User: Part of the surface of chorismate--pyruvate lyase from Mycobacteriaceae combines a small hydrophobic helical patch with loops bearing charged side chains and exposed backbone. How can a minibinder cover the greasy part while satisfying the polar groups around it?

The target sequence is: MTVNSAQLLPSNAPVAVPACADHDAPGPVTHGEPSQRCLLSEQEIRAFSRDLRILLATNGTLTRILSVLIDEEVAVRVLEQTIETRSPELPQFEAFGDSRVLRRKVILEGKVSERPFVAADSSIAIDLLPSSVEANLKQTKRPIGEIMASSHLELFKEKPEFWMGDTPGWAVPAMNHALRQKTVGRRYRMIIEGQPAVVVSEYFPLDLF

The 79-residue starting binder is: MSSMSSEEVEALKYYVLDLIAEIQKFPITEEIRELFKRFGEVYDKLRESISPEAIRELIEIAERLKEILERLRREREAQ

The two are predicted to dock like this:
């Protein structure tokens, strides 16, 4: 695939906007899915800042890496948590079947500074998981990975998909400023005890990195 | 029907974000939370297309938030 000329610039240049992020008109985003045009290649990701590349590349605990980068403990602020009777009809949710879905929307922020950095939207097929997990999810604001680990559940994160898009409207008030640059989205499934029971979407506004 | 330009719509969105930043310096009530949610929904709609209905809703949200901020400031000054 031929990349546009912006992706051929040196890595020290200001972040070049990929063709998908370069158009002024709002891109079609149907049911929260990025269009194929908006997907990021590895070459396009290499054009981002070092800090952002580290965050996008981690297969470990995002909050711990973020805390190192910002030199501050990271707190999870829960904006909304709901239980829905079924999942959307999208490919990433096919394994949820008829399960109820716990949807949790959070901001990862500096615990002391209260500066926001990352928005995350998690969907959890709670009927595919032990009832103790559902109880813990309802009673705490702990990161989902910590709850799974404390429950001694095997957890595997699939290879993420990356795209360029906009900060979702639900996160905009909490992110507290007009975001003049686009946002990098990352989405992956978590396989819990062999079940693809979690979908996580994470949003990294370029203005913050 | 409002005949706002795209630049005017963008300016209004930033004005509302400034109002939100100021309001967040006070305790957040359910009324405020609902307005923030409505703003997020309008923000997504305006990203897809600029419609007279979305513009009217954005203006209403801005007016409501401005009134709330003025009230919060008065209450803080009055003890």
């Amino acid at each position: 695939m031929t990349v546009n000329s912006a992706q051929l610039l040196p890595s020290n240049a200001p972040v070049a906007v990929p063709a998908c992020a370069d158009h002024d008109a709002p891109g079609p985003v149907t049911h929260g899915e990025p269009s194929q045009r908006c997907l990021l290649s590895e070459q396009e990701i290499r054009a981002f800042s070092r800090d952002l590349r580290i965050l996008l590349a981690t297969n470990g605990t995002l909050t711990r890496i973020l805390s190192v980068l910002i030199d501050e403990e990271v707190a999870v602020r829960v904006l909304e948590q709901t239980i829905e009777t079924r999942s959307p009809e999208l490919p990433q949710f096919e394994a949820f079947g008829d399960s109820r879905v716990l949807r949790r929307k959070v901001i990862l922020e500096g615990k002391v500074s209260e500066r926001p950095f990352v928005a995350a939207d998690s969907s959890i097929a709670i009927d595919l998981l032990p009832s103790s997990v559902e109880a813990n999810l309802k009673q705490t604001k702990r990161p989902i990975g910590e709850i799974m680990a404390s429950s001694h559940l095997e957890l595997f994160k699939e290879k993420p998909e990356f795209w360029m898009g906009d900060t979702p409207g639900w996160a905009v008030p909490a992110m507290n400023h007009a975001l003049r640059q686009k946002t990098v989205g990352r989405r992956y499934r978590m396989i819990i005890e062999g079940q693809p029971a979690v979908v996580v979407s994470e949003y990294f506004p370029l203005d913050l990195f | 029907m409002s005949s706002m330009s795209s630049e005017e719509v963008e300016a209004l969105k930033y004005y509302v974000l400034d109002l939100i930043a100021e309001i967040q310096k006070f305790p957040i009530t359910e009324e405020i939370r609902e307005l923030f949610k409505r703003f997020g929904e309008v923000y997504d709609k305006l990203r897809e297309s600029i419609s007279p209905e979305a513009i009217r809703e954005l203006i209403e949200i801005a007016e409501r938030l401005k009134e709330i901020l003025e009230r919060l400031r008065r209450e803080r000054e009055a003890q």

Expert: Initially, binder helix 1 places Tyr14 against target Ala178 and Arg180, Leu17 against Ala178, and Ile20 against Pro173. On binder helix 2, Phe36 meets target Pro173, Phe39 and Tyr43 meet Val172, and Asp44 and Arg47 supply polar contacts. All structures and effects on binding described here come from computation, with no experiment behind them.

User: What happens with p.Tyr43Glu/p.Arg47Phe as the first step?

Expert: It is predicted to be severely damaging. Binder Tyr43 originally rests on target Val172, while binder Arg47 forms a salt bridge with target Asp166 and a hydrogen bond to the Thr167 backbone. The variant cannot be placed reliably. Putting charge beside a hydrophobic residue and removing an ion pair could both contribute.

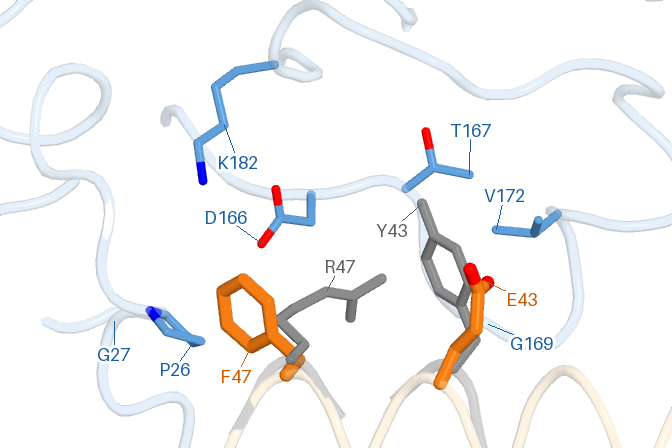
The p.Tyr43Glu/p.Arg47Phe variant is laid onto the earlier pose, with old side chains gray, new ones orange, and target residues, including Asp166, Thr167 and Val172, blue. In every panel, a dashed line is a polar contact in that particular model; a bond that most other predictions lack is treated as absent in the text.

User: And p.Asp44Glu/p.Arg47Lys, which preserves both charges?

Expert: This ranks lower than the start. Binder Asp44 hydrogen-bonds to the backbone of target Gly169, as binder Arg47 does to Thr167, and the replacements yield no dependable pose. Side-chain geometry may matter beyond charge, though the two effects cannot be separated.

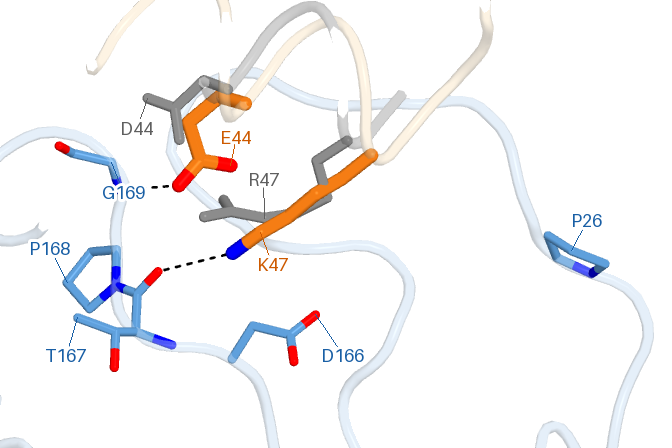
The p.Asp44Glu/p.Arg47Lys edits appear beside target Asp166, Thr167 and Gly169.

User: What about p.Tyr43Phe alone?

Expert: It ranks far lower, so the start remains the best design so far. Phenylalanine keeps the ring that lies against target Val172, yet its binding arrangement is uncertain. The hydroxyl appears important, although the starting contacts do not explain why.

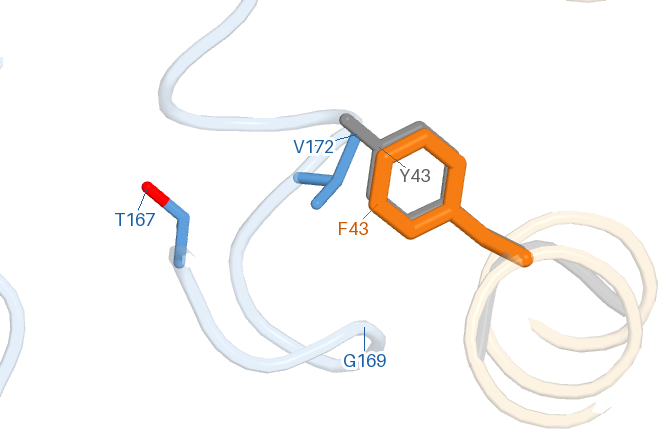
The p.Tyr43Phe edit is shown with target Thr167, Gly169 and Val172.

User: How do the charge reversals p.Lys13Glu/p.Glu48Arg fare?

Expert: They are predicted to be advantageous, and both carry forward. On helix 1, binder Lys13 has no stable partner, whereas Glu13 touches target Leu179 and forms a salt bridge with Arg180. On helix 2, binder Glu48 only grazes target Val29, whereas Arg48 rests against Ser35. The pose also shifts: binder Tyr43 gains target Leu179, and binder Arg47 loses its bond to Thr167. Charge complementarity plausibly helps, but the gain belongs to the pair.

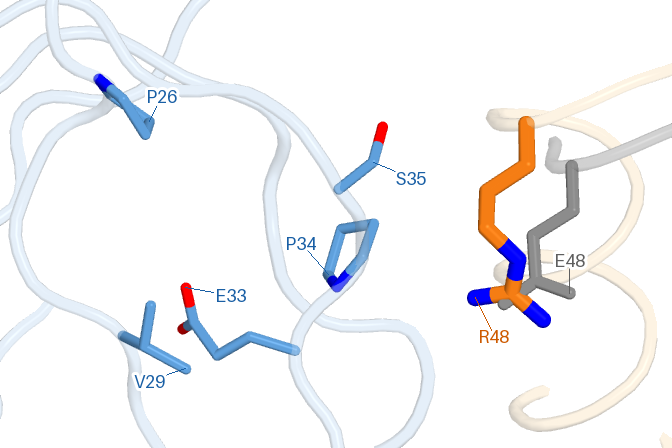
The p.Glu48Arg edit is drawn near target Val29, Pro34 and Ser35.

User: From there, what does p.Glu13Gln do?

Expert: The design ranks lower. Glutamine is similar in size but neutral, so the salt bridge to target Arg180 disappears and contact with Leu179 becomes marginal. Binder Leu17 also loses target Val172. This suggests that the negative charge at position 13 is useful, and Glu13 stays.

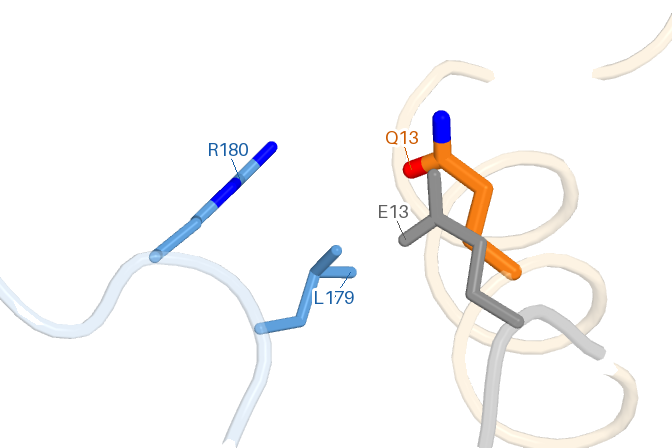
The p.Glu13Gln edit appears with target Leu179 and Arg180.

User: What follows from p.Asp44Tyr?

Expert: A much lower ranking. Binder Asp44 bonds to the backbone of target Gly169, and with tyrosine there is no trustworthy pose. A short carboxylate can accept a hydrogen bond from a backbone amide at close range, a job that a bulky ring probably cannot take over.

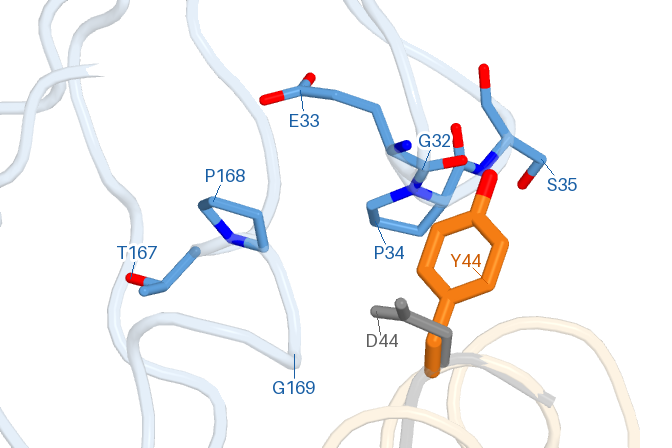
The p.Asp44Tyr variant is overlaid on the earlier pose near target Pro168 and Gly169.

User: How about p.Ser3Asn/p.Asp44Glu?

Expert: This step is predicted to be damaging. Binder position 3, in a loop, makes no lasting contact either way. Glu44 keeps the bond to target Gly169 and presses against it, but other contacts change. Binder Tyr43 gains a bond to the target Arg180 backbone, while Leu17 loses target Val172. Binder Arg47 trades packing for a salt bridge with target Asp166 and approaches the like-charged Lys182. The longer acid may disturb the fit, though it is not tested alone.

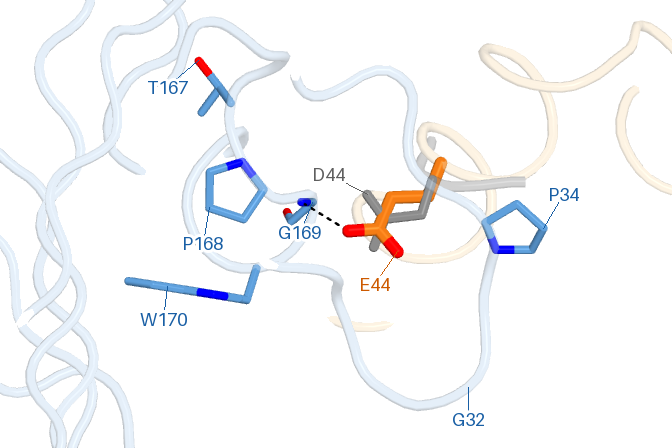
The p.Asp44Glu edit is shown beside target Pro168, Gly169 and Trp170.

User: What is the prediction for p.Tyr14Asp/p.Asp44Arg?

Expert: It ranks far lower. In the best design so far, Tyr14 on binder helix 1 lies against target Leu179 and bonds to its backbone, while binder Asp44 holds Gly169. With both replaced, no clear placement emerges, and this step cannot apportion the blame.

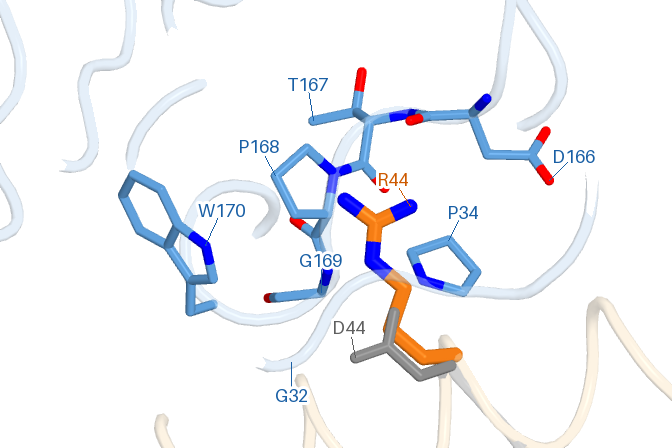
The p.Asp44Arg edit is superimposed on the earlier pose near target Asp166 and Gly169.

User: And two methionines, p.Ile20Met/p.Asp44Met?

Expert: Together they are predicted to be strongly damaging. Ile20 on binder helix 1 normally touches target Pro173, but the variant's contacts are unresolved. Methionine remains hydrophobic at 20, yet at 44 it is a poor substitute for the carboxylate that bonds to target Gly169. Either edit could contribute.

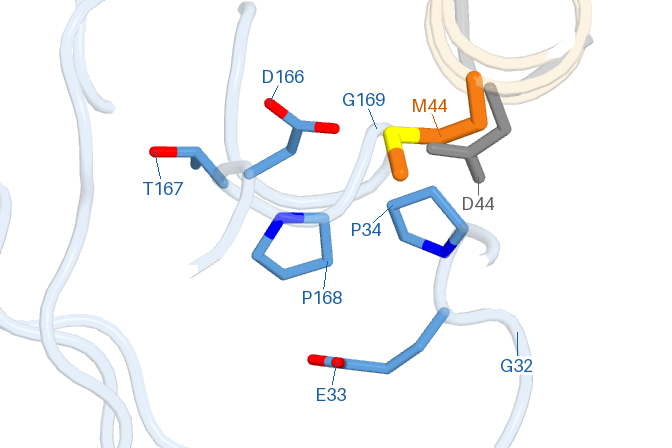
The p.Asp44Met edit is laid onto the earlier pose beside target Pro168 and Gly169.

User: Where does p.Gln24Phe land?

Expert: Much lower than the best design so far. Gln24 on binder helix 1 only brushes target Pro173 and Ala174, while phenylalanine settles against both. These contacts do not account for the drop, a reminder that added hydrophobic contact need not improve predicted binding.

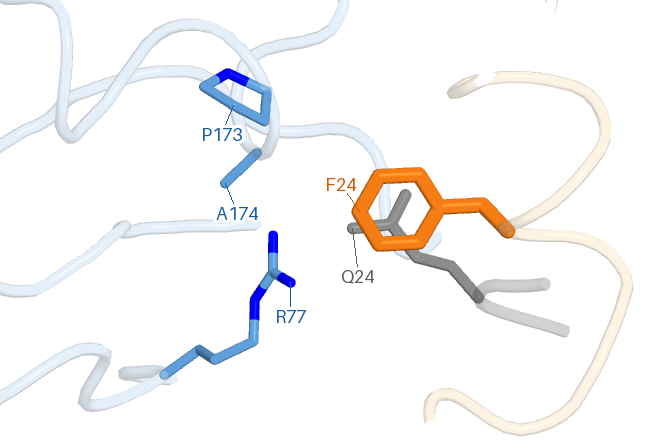
The p.Gln24Phe edit appears with target Arg77, Pro173 and Ala174.

User: What comes of p.Glu13Tyr/p.Phe36Ala?

Expert: The pair is predicted to be very damaging. It removes the binder acid that pairs with target Arg180 and shrinks the helix 2 side chain beside target Pro173 to a methyl group. No credible pose results, so lost charge pairing and lost hydrophobic cover are only possible explanations.

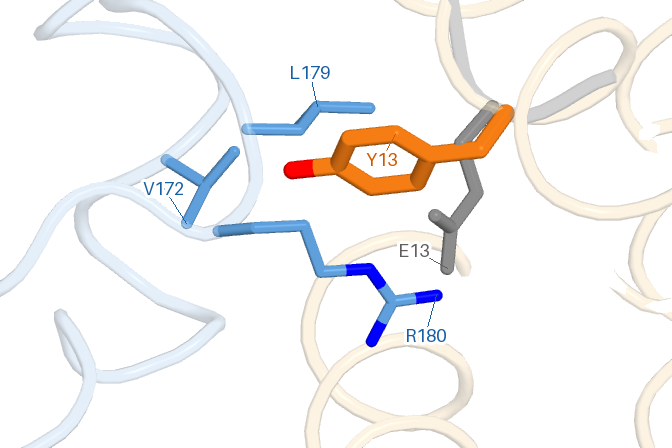
The p.Glu13Tyr edit is overlaid on the earlier pose near target Leu179 and Arg180.

User: How does p.Tyr14Asp/p.Arg47Lys compare?

Expert: It is predicted to be tolerated, ranking about level, and is not carried forward. Binder position 14 exchanges its packing and backbone bond at target Leu179 for a salt bridge with Arg180. Binder Lys47 still touches target Asp166, without arginine's close approach to the positive Arg180. Gains and losses may cancel. Since Asp14 is acceptable here, Arg44 looks the likelier problem in their earlier pairing.

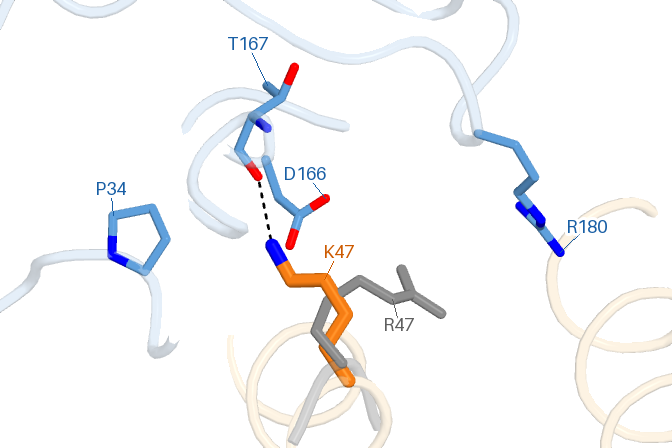
The p.Arg47Lys edit is drawn with target Asp166 and Arg180.

User: What about p.Asp44Lys by itself?

Expert: It ranks far lower. The hydrogen-bond acceptor facing the backbone of target Gly169 becomes a long, positive donor, and the complex has no well-defined arrangement. This single edit supports a preference for a short acceptor at binder position 44.

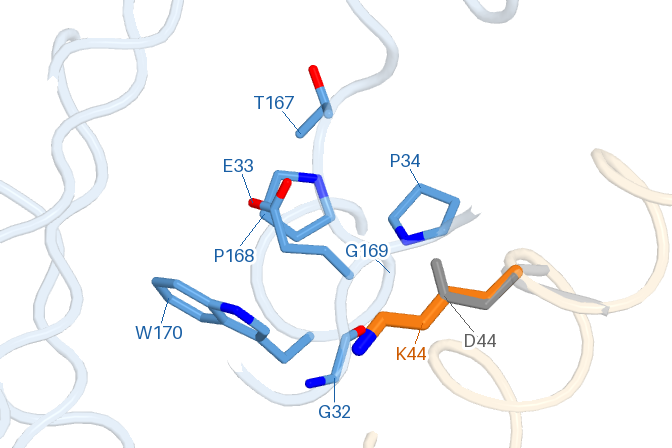
The p.Asp44Lys variant is placed on the earlier pose beside target Gly169 and Trp170.

User: What does p.Arg47Ser/p.Ile50Leu give?

Expert: It ranks higher and becomes the best design so far. Binder Arg47 touches target Asp166 but sits close to the like-charged Arg180, whereas Ser47 hydrogen-bonds to Arg180. Binder Tyr43 now also lies against that arginine, bonds to its backbone, and engages it through its own backbone. Binder loop position 50 makes no steady contact before or after. Replacing repulsion with a small polar partner is a plausible cause, although neither edit is isolated.

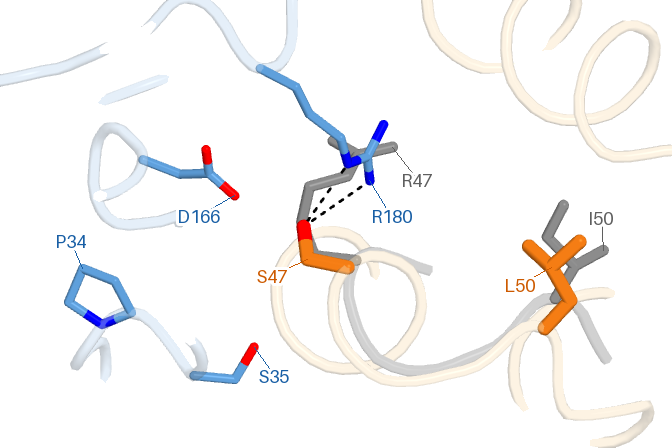
The p.Arg47Ser/p.Ile50Leu edits appear with target Ser35, Asp166 and Arg180.

User: And p.Phe36Ile on that background?

Expert: This edit is predicted to be advantageous and is kept. By this stage binder Phe36 hardly reaches target Pro173. Ile36 sits against it, and binder Leu17 gains contact with it too. The compact, branched side chain may fit the proline ring better and let the neighbouring helix settle in.

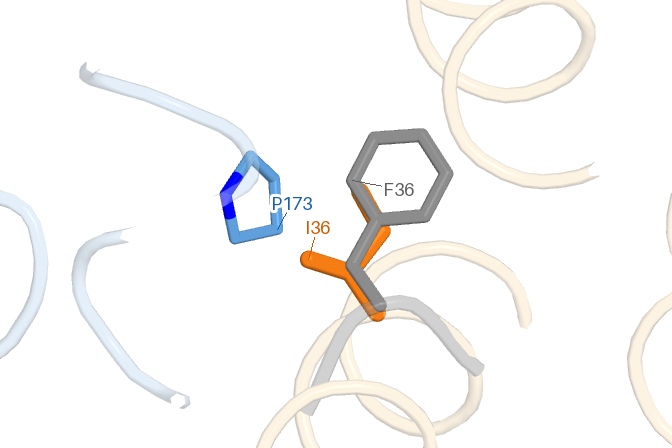
The p.Phe36Ile edit is shown beside target Pro173.

User: What is the effect of p.Tyr43Trp?

Expert: The ranking is sharply lower. Binder Tyr43 now nestles among target Gly169, Val172, Leu179 and Arg180, with hydrogen bonding to Arg180. Tryptophan leaves the pose undetermined. It is larger and, like phenylalanine, lacks the hydroxyl, so the site seems to favor tyrosine's combination of shape and polarity.

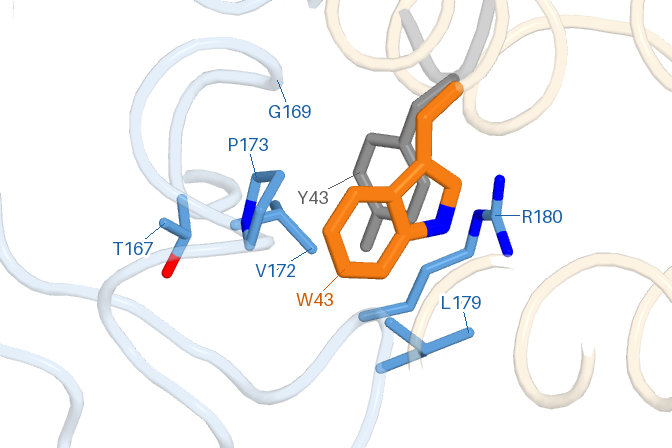
The p.Tyr43Trp variant is superimposed on the earlier pose among target Val172, Leu179 and Arg180.

User: How does p.Asp44Arg/p.Ser47Lys fare?

Expert: It is predicted to be highly damaging and is dropped. Binder Asp44 and Ser47 bond to target Gly169 and Arg180 respectively, and their replacements cannot be positioned with confidence. Two long cations could forfeit those bonds and repel Arg180, but their separate effects are unknown.

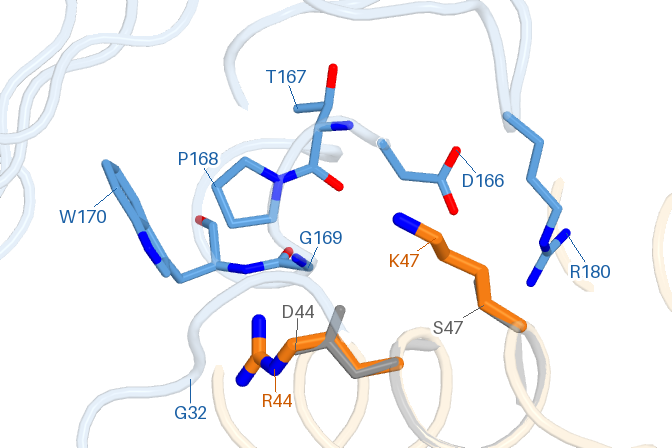
The p.Asp44Arg/p.Ser47Lys variant is laid onto the earlier pose near target Asp166, Gly169 and Arg180.

User: Which design is best overall?

Expert: The one carrying p.Lys13Glu/p.Phe36Ile/p.Arg47Ser/p.Glu48Arg/p.Ile50Leu. It ranks far higher than the start, and its interface is confidently predicted.

Its sequence is: MSSMSSEEVEALEYYVLDLIAEIQKFPITEEIRELIKRFGEVYDKLSRSLSPEAIRELIEIAERLKEILERLRREREAQ

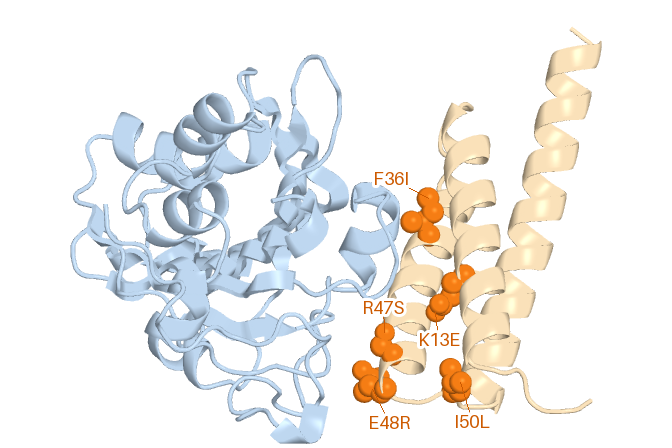
The final complex shows the target in pale blue and the binder in pale orange, with side chains that differ from the start as orange spheres.

User: So what does this target want from a binder?

Expert: The predictions favor a fitted hydrophobic centre with precise polar contacts around it. Binder Leu17, Ile20, Ile36 and Phe39 cover target Pro173, with Leu17 also reaching Val172 and Leu179, and isoleucine is preferred to phenylalanine at 36. Binder position 43 favors tyrosine, which joins hydrophobic packing to hydrogen bonding at target Arg180. Position 44 favors a short aspartate for the backbone of target Gly169. Every variant that alters either position ranks lower.

Around target Arg180, the predictions favor an acid at binder position 13 and, with less certainty, a small polar residue at 47. Binder Arg48 adds contact with target Ser35, though its own contribution is unresolved. Binder Tyr14 engages target Leu179, but aspartate there is tolerated alongside Lys47.

The changes to avoid, by these predictions, are replacing binder Tyr43 or Asp44 even with close relatives, neutralizing Glu13, placing phenylalanine at 24 and, probably, crowding target Arg180 with positive charge.